# A nanobody against a RelE/ParE family toxin

A glutamate on one of the target's helices lies within reach of all three CDR loops of the starting nanobody. The target is a type II toxin-antitoxin system toxin of the RelE/ParE family, from Parabacteroides. None of these binders has been made or assayed, and all structures and binding effects are predictions.

Target sequence: MAYQVKWMPNAQSQRKEILYYGLQAFGLNAARKMRESIIHMADLLERNPYMGMQEPLLSHYTYTYRSFVFHANYKLVYRVDEATYTIIVVAIWDTRREPKSLANDIDL

Starting nanobody: QVQLVESGGGLVRTGGSLRLSCAASGSSLKLYRFKWYRQAPGLQREWIATISVLGDTYYASSVEGRFTGSRENEETVYLYLNNLEPEDTAVYYCEVRPLGGPPSYWGQGTQVTVSS

Backbone model:
Amino acid sequence: MAYQVKWMPNAQSQRKEILYYGLQAFGLNAARKMRESIIHMADLLERNPYMGMQEPLLSHYTYTYRSFVFHANYKLVYRVDEATYTIIVVAIWDTRREPKSLANDIDL
Amino acid sequence: QVQLVESGGGLVRTGGSLRLSCAASGSSLKLYRFKWYRQAPGLQREWIATISVLGDTYYASSVEGRFTGSRENEETVYLYLNNLEPEDTAVYYCEVRPLGGPPSYWGQGTQVTVSS
């Protein structure tokens, strides 16, 4: 069965904001490269759903959350729903932020 | 460094309404993501709404349909609290995060009290 990535609403918002920031701060070429990086990462996850490490900051929740660094400043935070073959992206997280804030930025 | 000013709390009766505001300044790009939280006595702080840089809004299930967030401009957001119930009594906090950097900034909070 092929896995598919779905973006939760907060993660969609974070994706839009990262691209908009890239455009405003660094221009169109930077925004395009970031978009391509995010697309490439989603494709990798669809082929390798468990490539991300278990996320220690979210280890006490019912779901097993995983994360994967795809950029110097960002990691993708997700869980796998085996019943629906879905990779549920819950955040794009700026790794420079205080780690304990991660739970406040996801749809748990 | 970002500065943040909250206002709009007060005392209202059940079924009443309030408008909270949160204003940020200090980022040169003025790209602010806002979140609203509340904390009732003896409880943990609860996320209630997000207003993205682009004006998208998201709500906790406990307030969806009754509370509405909106962006007035790049630096100011509102939270409209409608059909208030005594269980909505809390200190309401605004968190602002300017994009492109790690720090978040918090207001000191504004008290909302709903009487029966």

Residues are numbered sequentially along each chain, not by an antibody scheme. The glutamate is target Glu17, flanked along its helix by Ser13, Lys16, Tyr20 and Tyr21. Nearby lie the target's Asp94, Arg96, Arg97 and Asp105. Every mutation is in the binder, and each candidate is built on and compared with the running best.

## The edges of the site

The first candidate has glutamate in place of Asp56 in CDR2 and isoleucine in place of Ser104 in CDR3. Predicted binding is essentially unchanged. Either acid forms a salt bridge with target Lys16, and position 104 only grazes target Arg97. Binder Arg97 gains a salt bridge to target Asp94, but the starting design remains the running best.

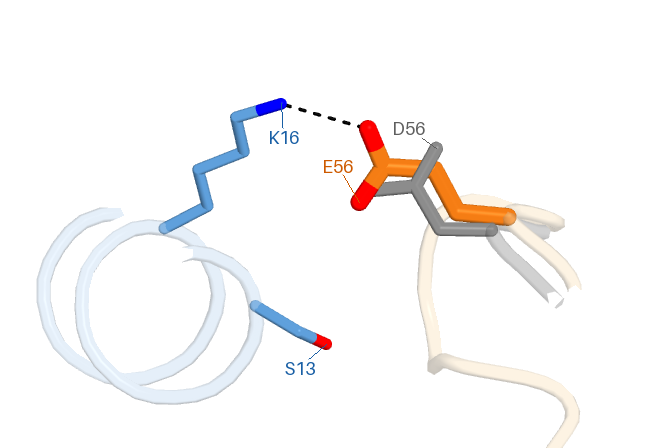
Glutamate in place of Asp56 near target Ser13 and Lys16, with the old side chain gray, the new one orange and target residues blue. Dashes in these pictures mark polar contacts in a single prediction; the discussion ignores those that don't recur across predictions.

With phenylalanine in place of Leu29 in CDR1 and isoleucine in place of Leu99 in CDR3, the predicted effect is strongly negative. Both leucines lie against target Tyr21, with Leu29 also reaching target Ala25. A bulkier ring might crowd this patch, but the variant cannot be placed reliably, so the cause is uncertain.

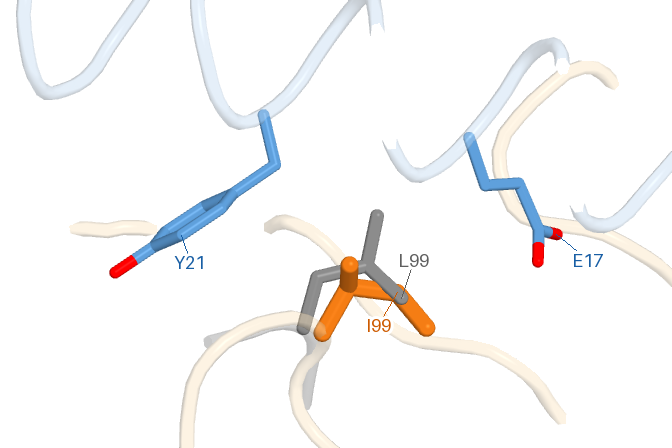
Isoleucine in place of Leu99, with target Glu17 and Tyr21.

Tryptophan in place of Asp56, together with serine in place of Gly100 in CDR3, is predicted to destabilize the complex greatly. No dependable binding geometry emerges. Tryptophan cannot form the salt bridge to target Lys16, and serine may restrict a loop that passes close to target Tyr21 and Arg96.

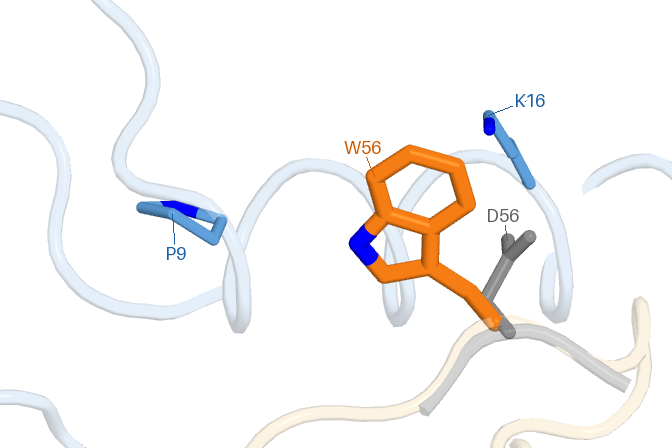
Tryptophan in place of Asp56, overlaid on the earlier pose, with target Pro9 and Lys16.

## CDR3 between the helix and Asp94

The next candidate has tyrosine in place of binder Arg97, and predicted binding is improved. The old side chain sat against the target's own Arg97, bringing positive charges together. Tyrosine still rests on that residue and adds a hydrogen bond to target Asp94. Relief of repulsion and the new bond probably both help, and Tyr97 enters the running best.

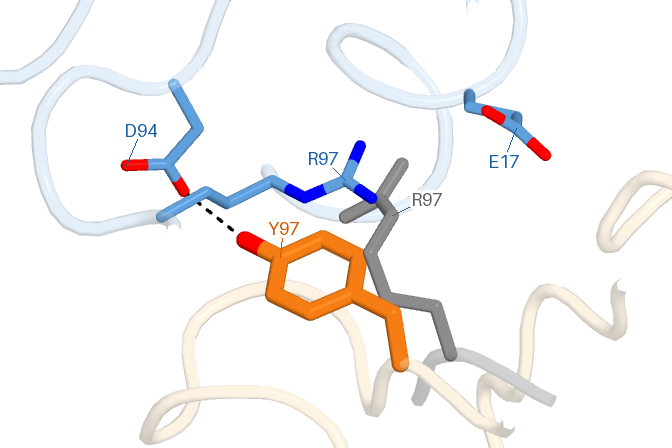
Tyrosine in place of binder Arg97, with target Glu17, Asp94 and Arg97.

Isoleucine in place of Leu99, now alone, leaves predicted binding about the same and is not kept. Both isomers cover target Glu17 and Tyr21. This tolerance suggests that Phe29 was the more likely problem in the earlier pair.

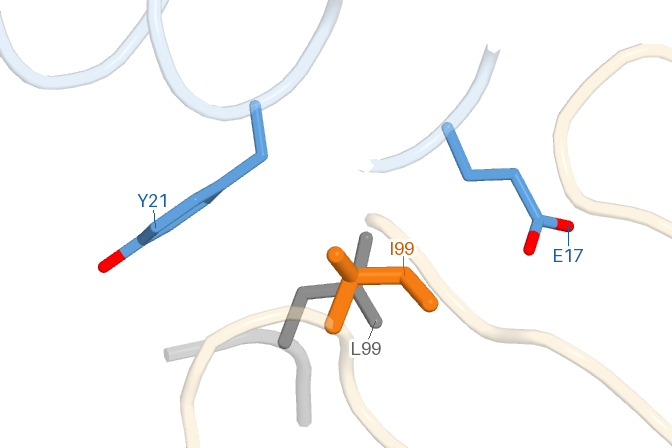
Isoleucine in place of Leu99, beside target Glu17 and Tyr21.

## The helical face around Glu17

Isoleucine in place of Leu31 in CDR1 and phenylalanine in place of Leu54 in CDR2 are together predicted to stabilize the complex. Ile31 retains the contacts with target Tyr20, Tyr21 and Gln24. Phe54 spans target Lys16 and Tyr20, as leucine did, and also reaches Glu17. Broader coverage of the helix is a plausible explanation, although neither mutation is isolated. Both are carried forward.

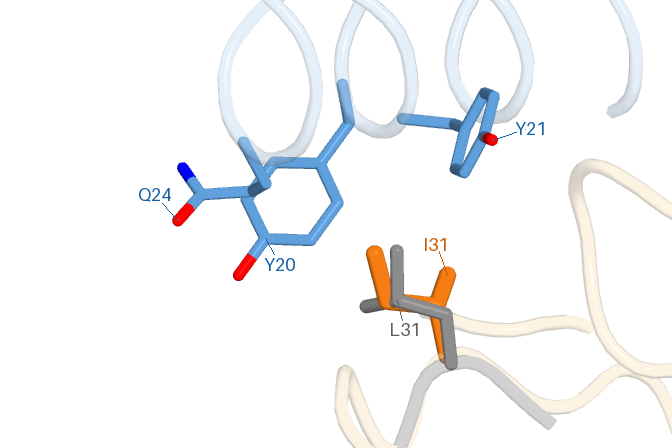
Isoleucine in place of Leu31, with target Tyr20, Tyr21 and Gln24.

Serine in place of Arg33 in CDR1 has a large negative predicted effect. The arginine forms salt bridges with target Glu17 and Asp105 and a hydrogen bond with Asn10, whereas the short, neutral serine scarcely reaches Glu17. The binder shifts, and Leu29 and Ile31 lose contact with target Tyr21. Arg33 thus appears to hold the surrounding interface in position.

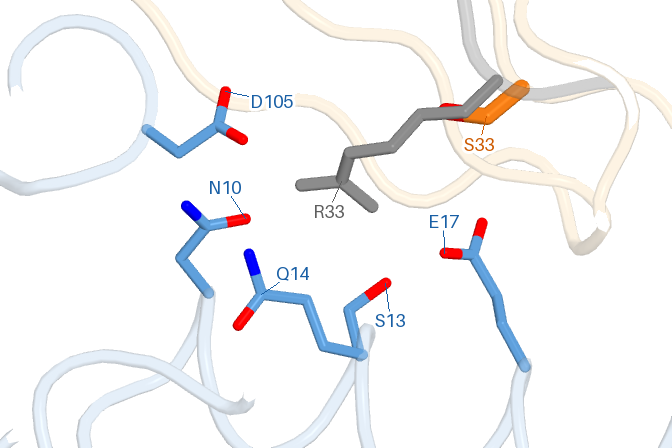
Serine in place of Arg33, with target Asn10, Ser13, Gln14, Glu17 and Asp105.

## CDR3 and its neighbors across the site

With alanine in place of Ser104, predicted binding is effectively unchanged. Neither residue makes lasting contact with the target, so the missing hydroxyl probably matters little. Serine stays.

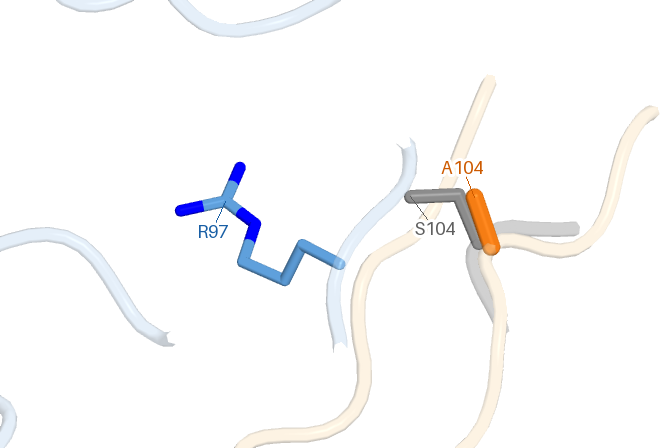
Alanine in place of Ser104, with target Arg97.

Isoleucine in place of Val53 in CDR2, combined with phenylalanine in place of Tyr97, sharply reduces predicted binding. The modelled placement becomes unreliable. Phenylalanine lacks the hydroxyl that bonds to target Asp94, while a larger residue at 53 could disturb the backbone hydrogen bond to target Glu17. Either may be responsible.

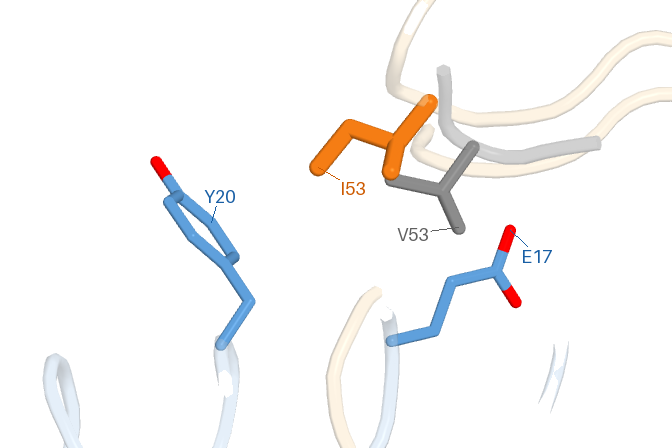
Isoleucine in place of Val53, with target Glu17 and Tyr20.

For glutamine in place of Gly100 and glutamate in place of Pro102, the predicted effect is strongly negative. In the running best, the Gly100 backbone hydrogen-bonds to target Arg96 and Pro102 lies against the same residue. The variant yields no trustworthy arrangement, perhaps because glycine's conformational freedom and proline's rigidity help shape this loop.

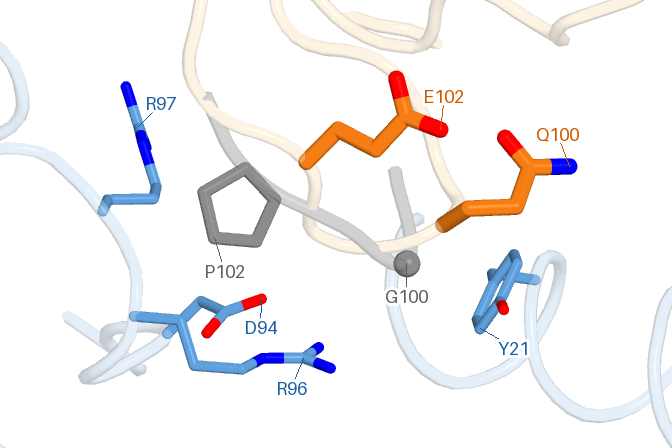
Glutamine in place of Gly100 and glutamate in place of Pro102, overlaid on the earlier pose, with target Tyr21, Asp94, Arg96 and Arg97.

Asparagine in place of Tyr97 and phenylalanine in place of Gly100 are predicted to destabilize the complex markedly. Phe100 finds new contacts with target Ile18, Tyr21, Gly22 and Tyr74. However, the hydrogen bonds to target Asp94 and Arg96 disappear, as does the salt bridge from Arg33 to target Asp105. Added nonpolar contact apparently cannot make up for these losses.

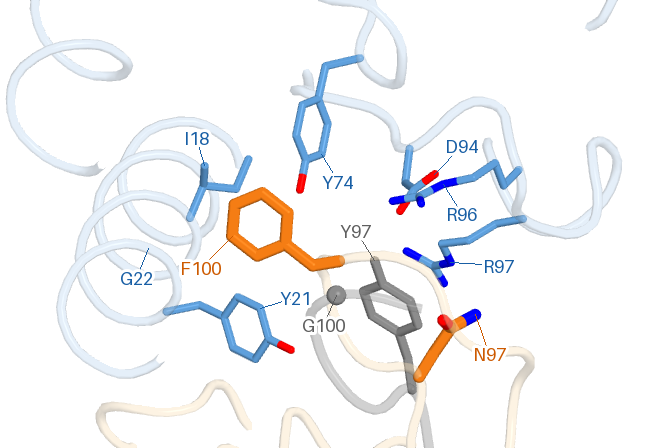
Phenylalanine in place of Gly100 and asparagine in place of Tyr97, with target residues including Ile18, Tyr21, Tyr74, Asp94 and Arg96.

Predicted binding is greatly reduced with lysine in place of Arg33 and threonine in place of Tyr97. Lysine keeps the salt bridge to target Glu17 but not the links to Asn10 and Asp105, which may require arginine's broad guanidinium group. Threonine makes no consistent contact and the binder moves, so the loss cannot be assigned to one position.

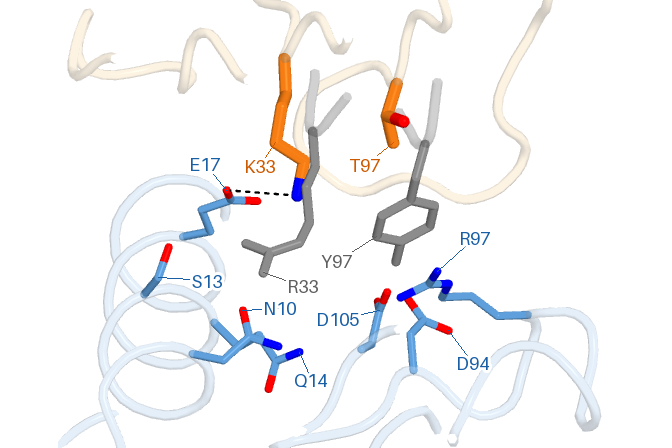
Lysine in place of Arg33 and threonine in place of Tyr97, with target residues including Asn10, Glu17, Asp94, Arg97 and Asp105.

## Lys16, the tyrosine pair and Asp105

Valine in place of Ile31, with methionine in place of Phe54, has a negative predicted effect. Both new side chains contact only target Tyr20: position 31 gives up Tyr21 and Gln24, and position 54 gives up Lys16 and Glu17. A shorter branch and a flexible chain seem to cover the helix less well.

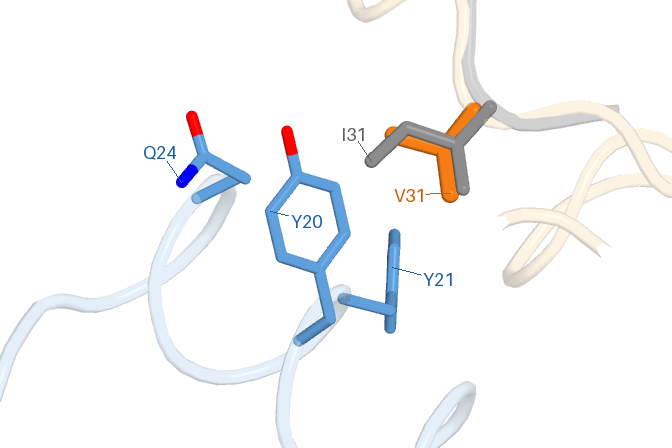
Valine in place of Ile31, with target Tyr20, Tyr21 and Gln24.

Glutamate in place of Asp56 and isoleucine in place of Leu99 together improve predicted binding. In this background Asp56 only brushes target Ser13 and Lys16, while the longer glutamate makes a hydrogen bond to the first and a salt bridge to the second. Ile99 keeps leucine's contacts. The extra reach is a likely explanation, although each mutation appeared earlier in a candidate with no predicted gain. Both join the running best.

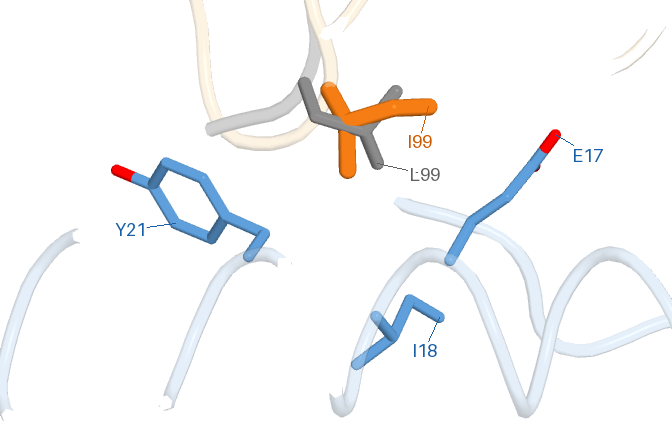
Isoleucine in place of Leu99, with target Glu17, Ile18 and Tyr21.

With leucine in place of Lys35 in CDR1 and tryptophan in place of Phe54, predicted binding stays about level. Leucine gives up a salt bridge to target Asp105 but also removes a positive charge near target Arg97, and binder Thr50 gains a hydrogen bond to that aspartate. These effects may cancel. Tryptophan covers the same residues as phenylalanine, and neither mutation is retained.

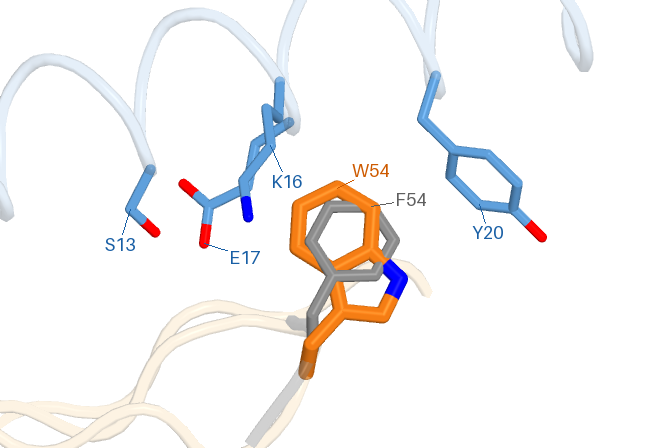
Tryptophan in place of Phe54, with target Ser13, Lys16, Glu17 and Tyr20.

## CDR3 beside Tyr21 and Arg96

Arginine in place of Tyr97 and leucine in place of Ile99 restore two starting residues, and the predicted effect is strongly negative. Position 99 keeps its contacts, but position 97 loses the hydrogen bond to target Asp94 and again sets a positive charge beside target Arg97. Given the earlier single mutations at both positions, the arginine is the likelier cause.

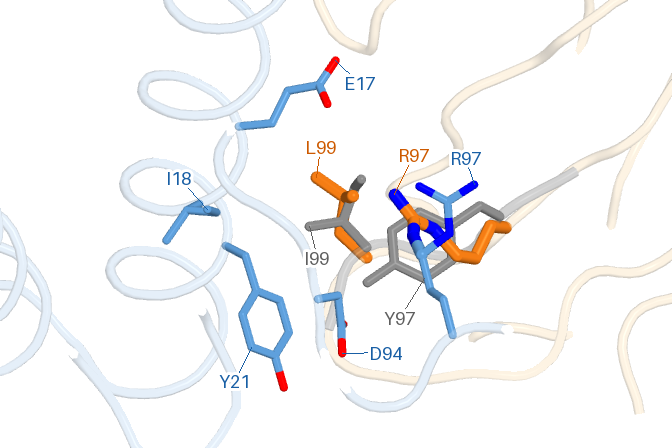
Leucine in place of Ile99 and arginine in place of Tyr97, with target Glu17, Ile18, Tyr21, Asp94 and Arg97.

Glutamate in place of Gly100 is predicted to destabilize the complex. The backbone hydrogen bond to target Arg96 survives and the new side chain meets target Tyr21, but Arg33 loses its salt bridge to target Asp105. That bridge also vanished in the Phe100 candidate, suggesting that a side chain here disturbs the wider fit.

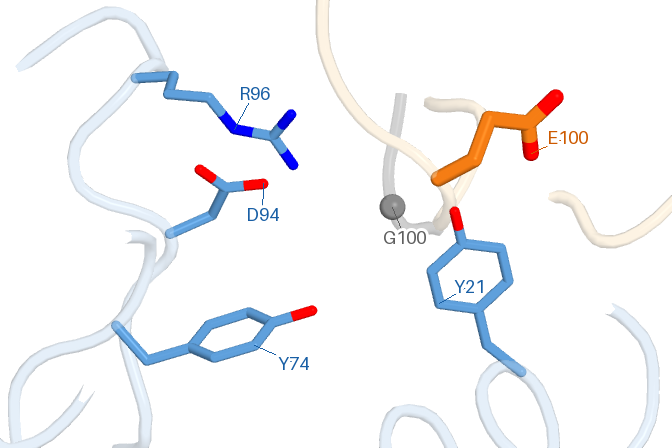
Glutamate in place of Gly100, with target Tyr21, Tyr74, Asp94 and Arg96.

For alanine in place of Ser52 in CDR2 and histidine in place of Gly101 in CDR3, the predicted effect is positive. Position 52 remains marginal to the interface. Gly101 hardly met the target, whereas histidine lies against target Tyr21 and hydrogen-bonds to it, and Pro102 now reaches target Asp94 and Arg97. Tyr58 replaces Arg33 and Glu56 as the hydrogen-bond partner of target Ser13. The contacts point toward histidine, though it is not tried alone. Both mutations are kept.

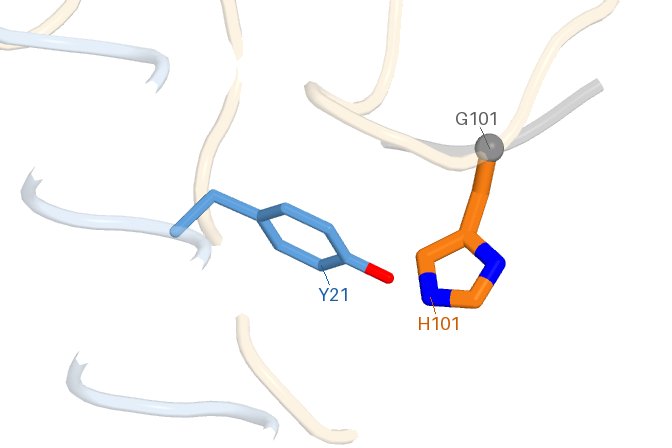
Histidine in place of Gly101, with target Tyr21.

## What the target asks of a binder

This last candidate is the best overall, with a confidently modelled interface and predicted binding far better than at the start. Its mutations give Ile31, Ala52, Phe54, Glu56, Tyr97, Ile99 and His101.

Final nanobody: QVQLVESGGGLVRTGGSLRLSCAASGSSLKIYRFKWYRQAPGLQREWIATIAVFGETYYASSVEGRFTGSRENEETVYLYLNNLEPEDTAVYYCEVYPIGHPPSYWGQGTQVTVSS

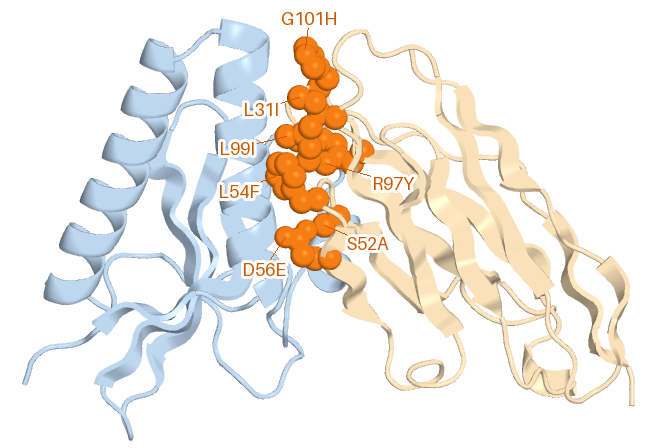
The final complex, with the target pale blue, the binder pale orange and side chains that differ from the start as orange spheres.

The predictions favor arginine at binder position 33, joining target Asn10, Glu17 and Asp105, and tyrosine at 97, bonding to target Asp94 while resting on Arg97. Along the target helix they favor aliphatic side chains at 29, 31 and 99 around Tyr21, an aromatic ring at 54 across Lys16, Glu17 and Tyr20, and glutamate at 56 to reach Lys16. In the CDR3 loop, the preferred combination is Gly100 and Pro102 against target Arg96, with His101 on target Tyr21.

The predictions argue against shortening residue 33, putting a positive charge at 97 or adding a side chain at 100. Extra bulk at 29 or 53, smaller replacements at 31 and 54, and tryptophan at 56 are also suspect, though each is seen only alongside another mutation.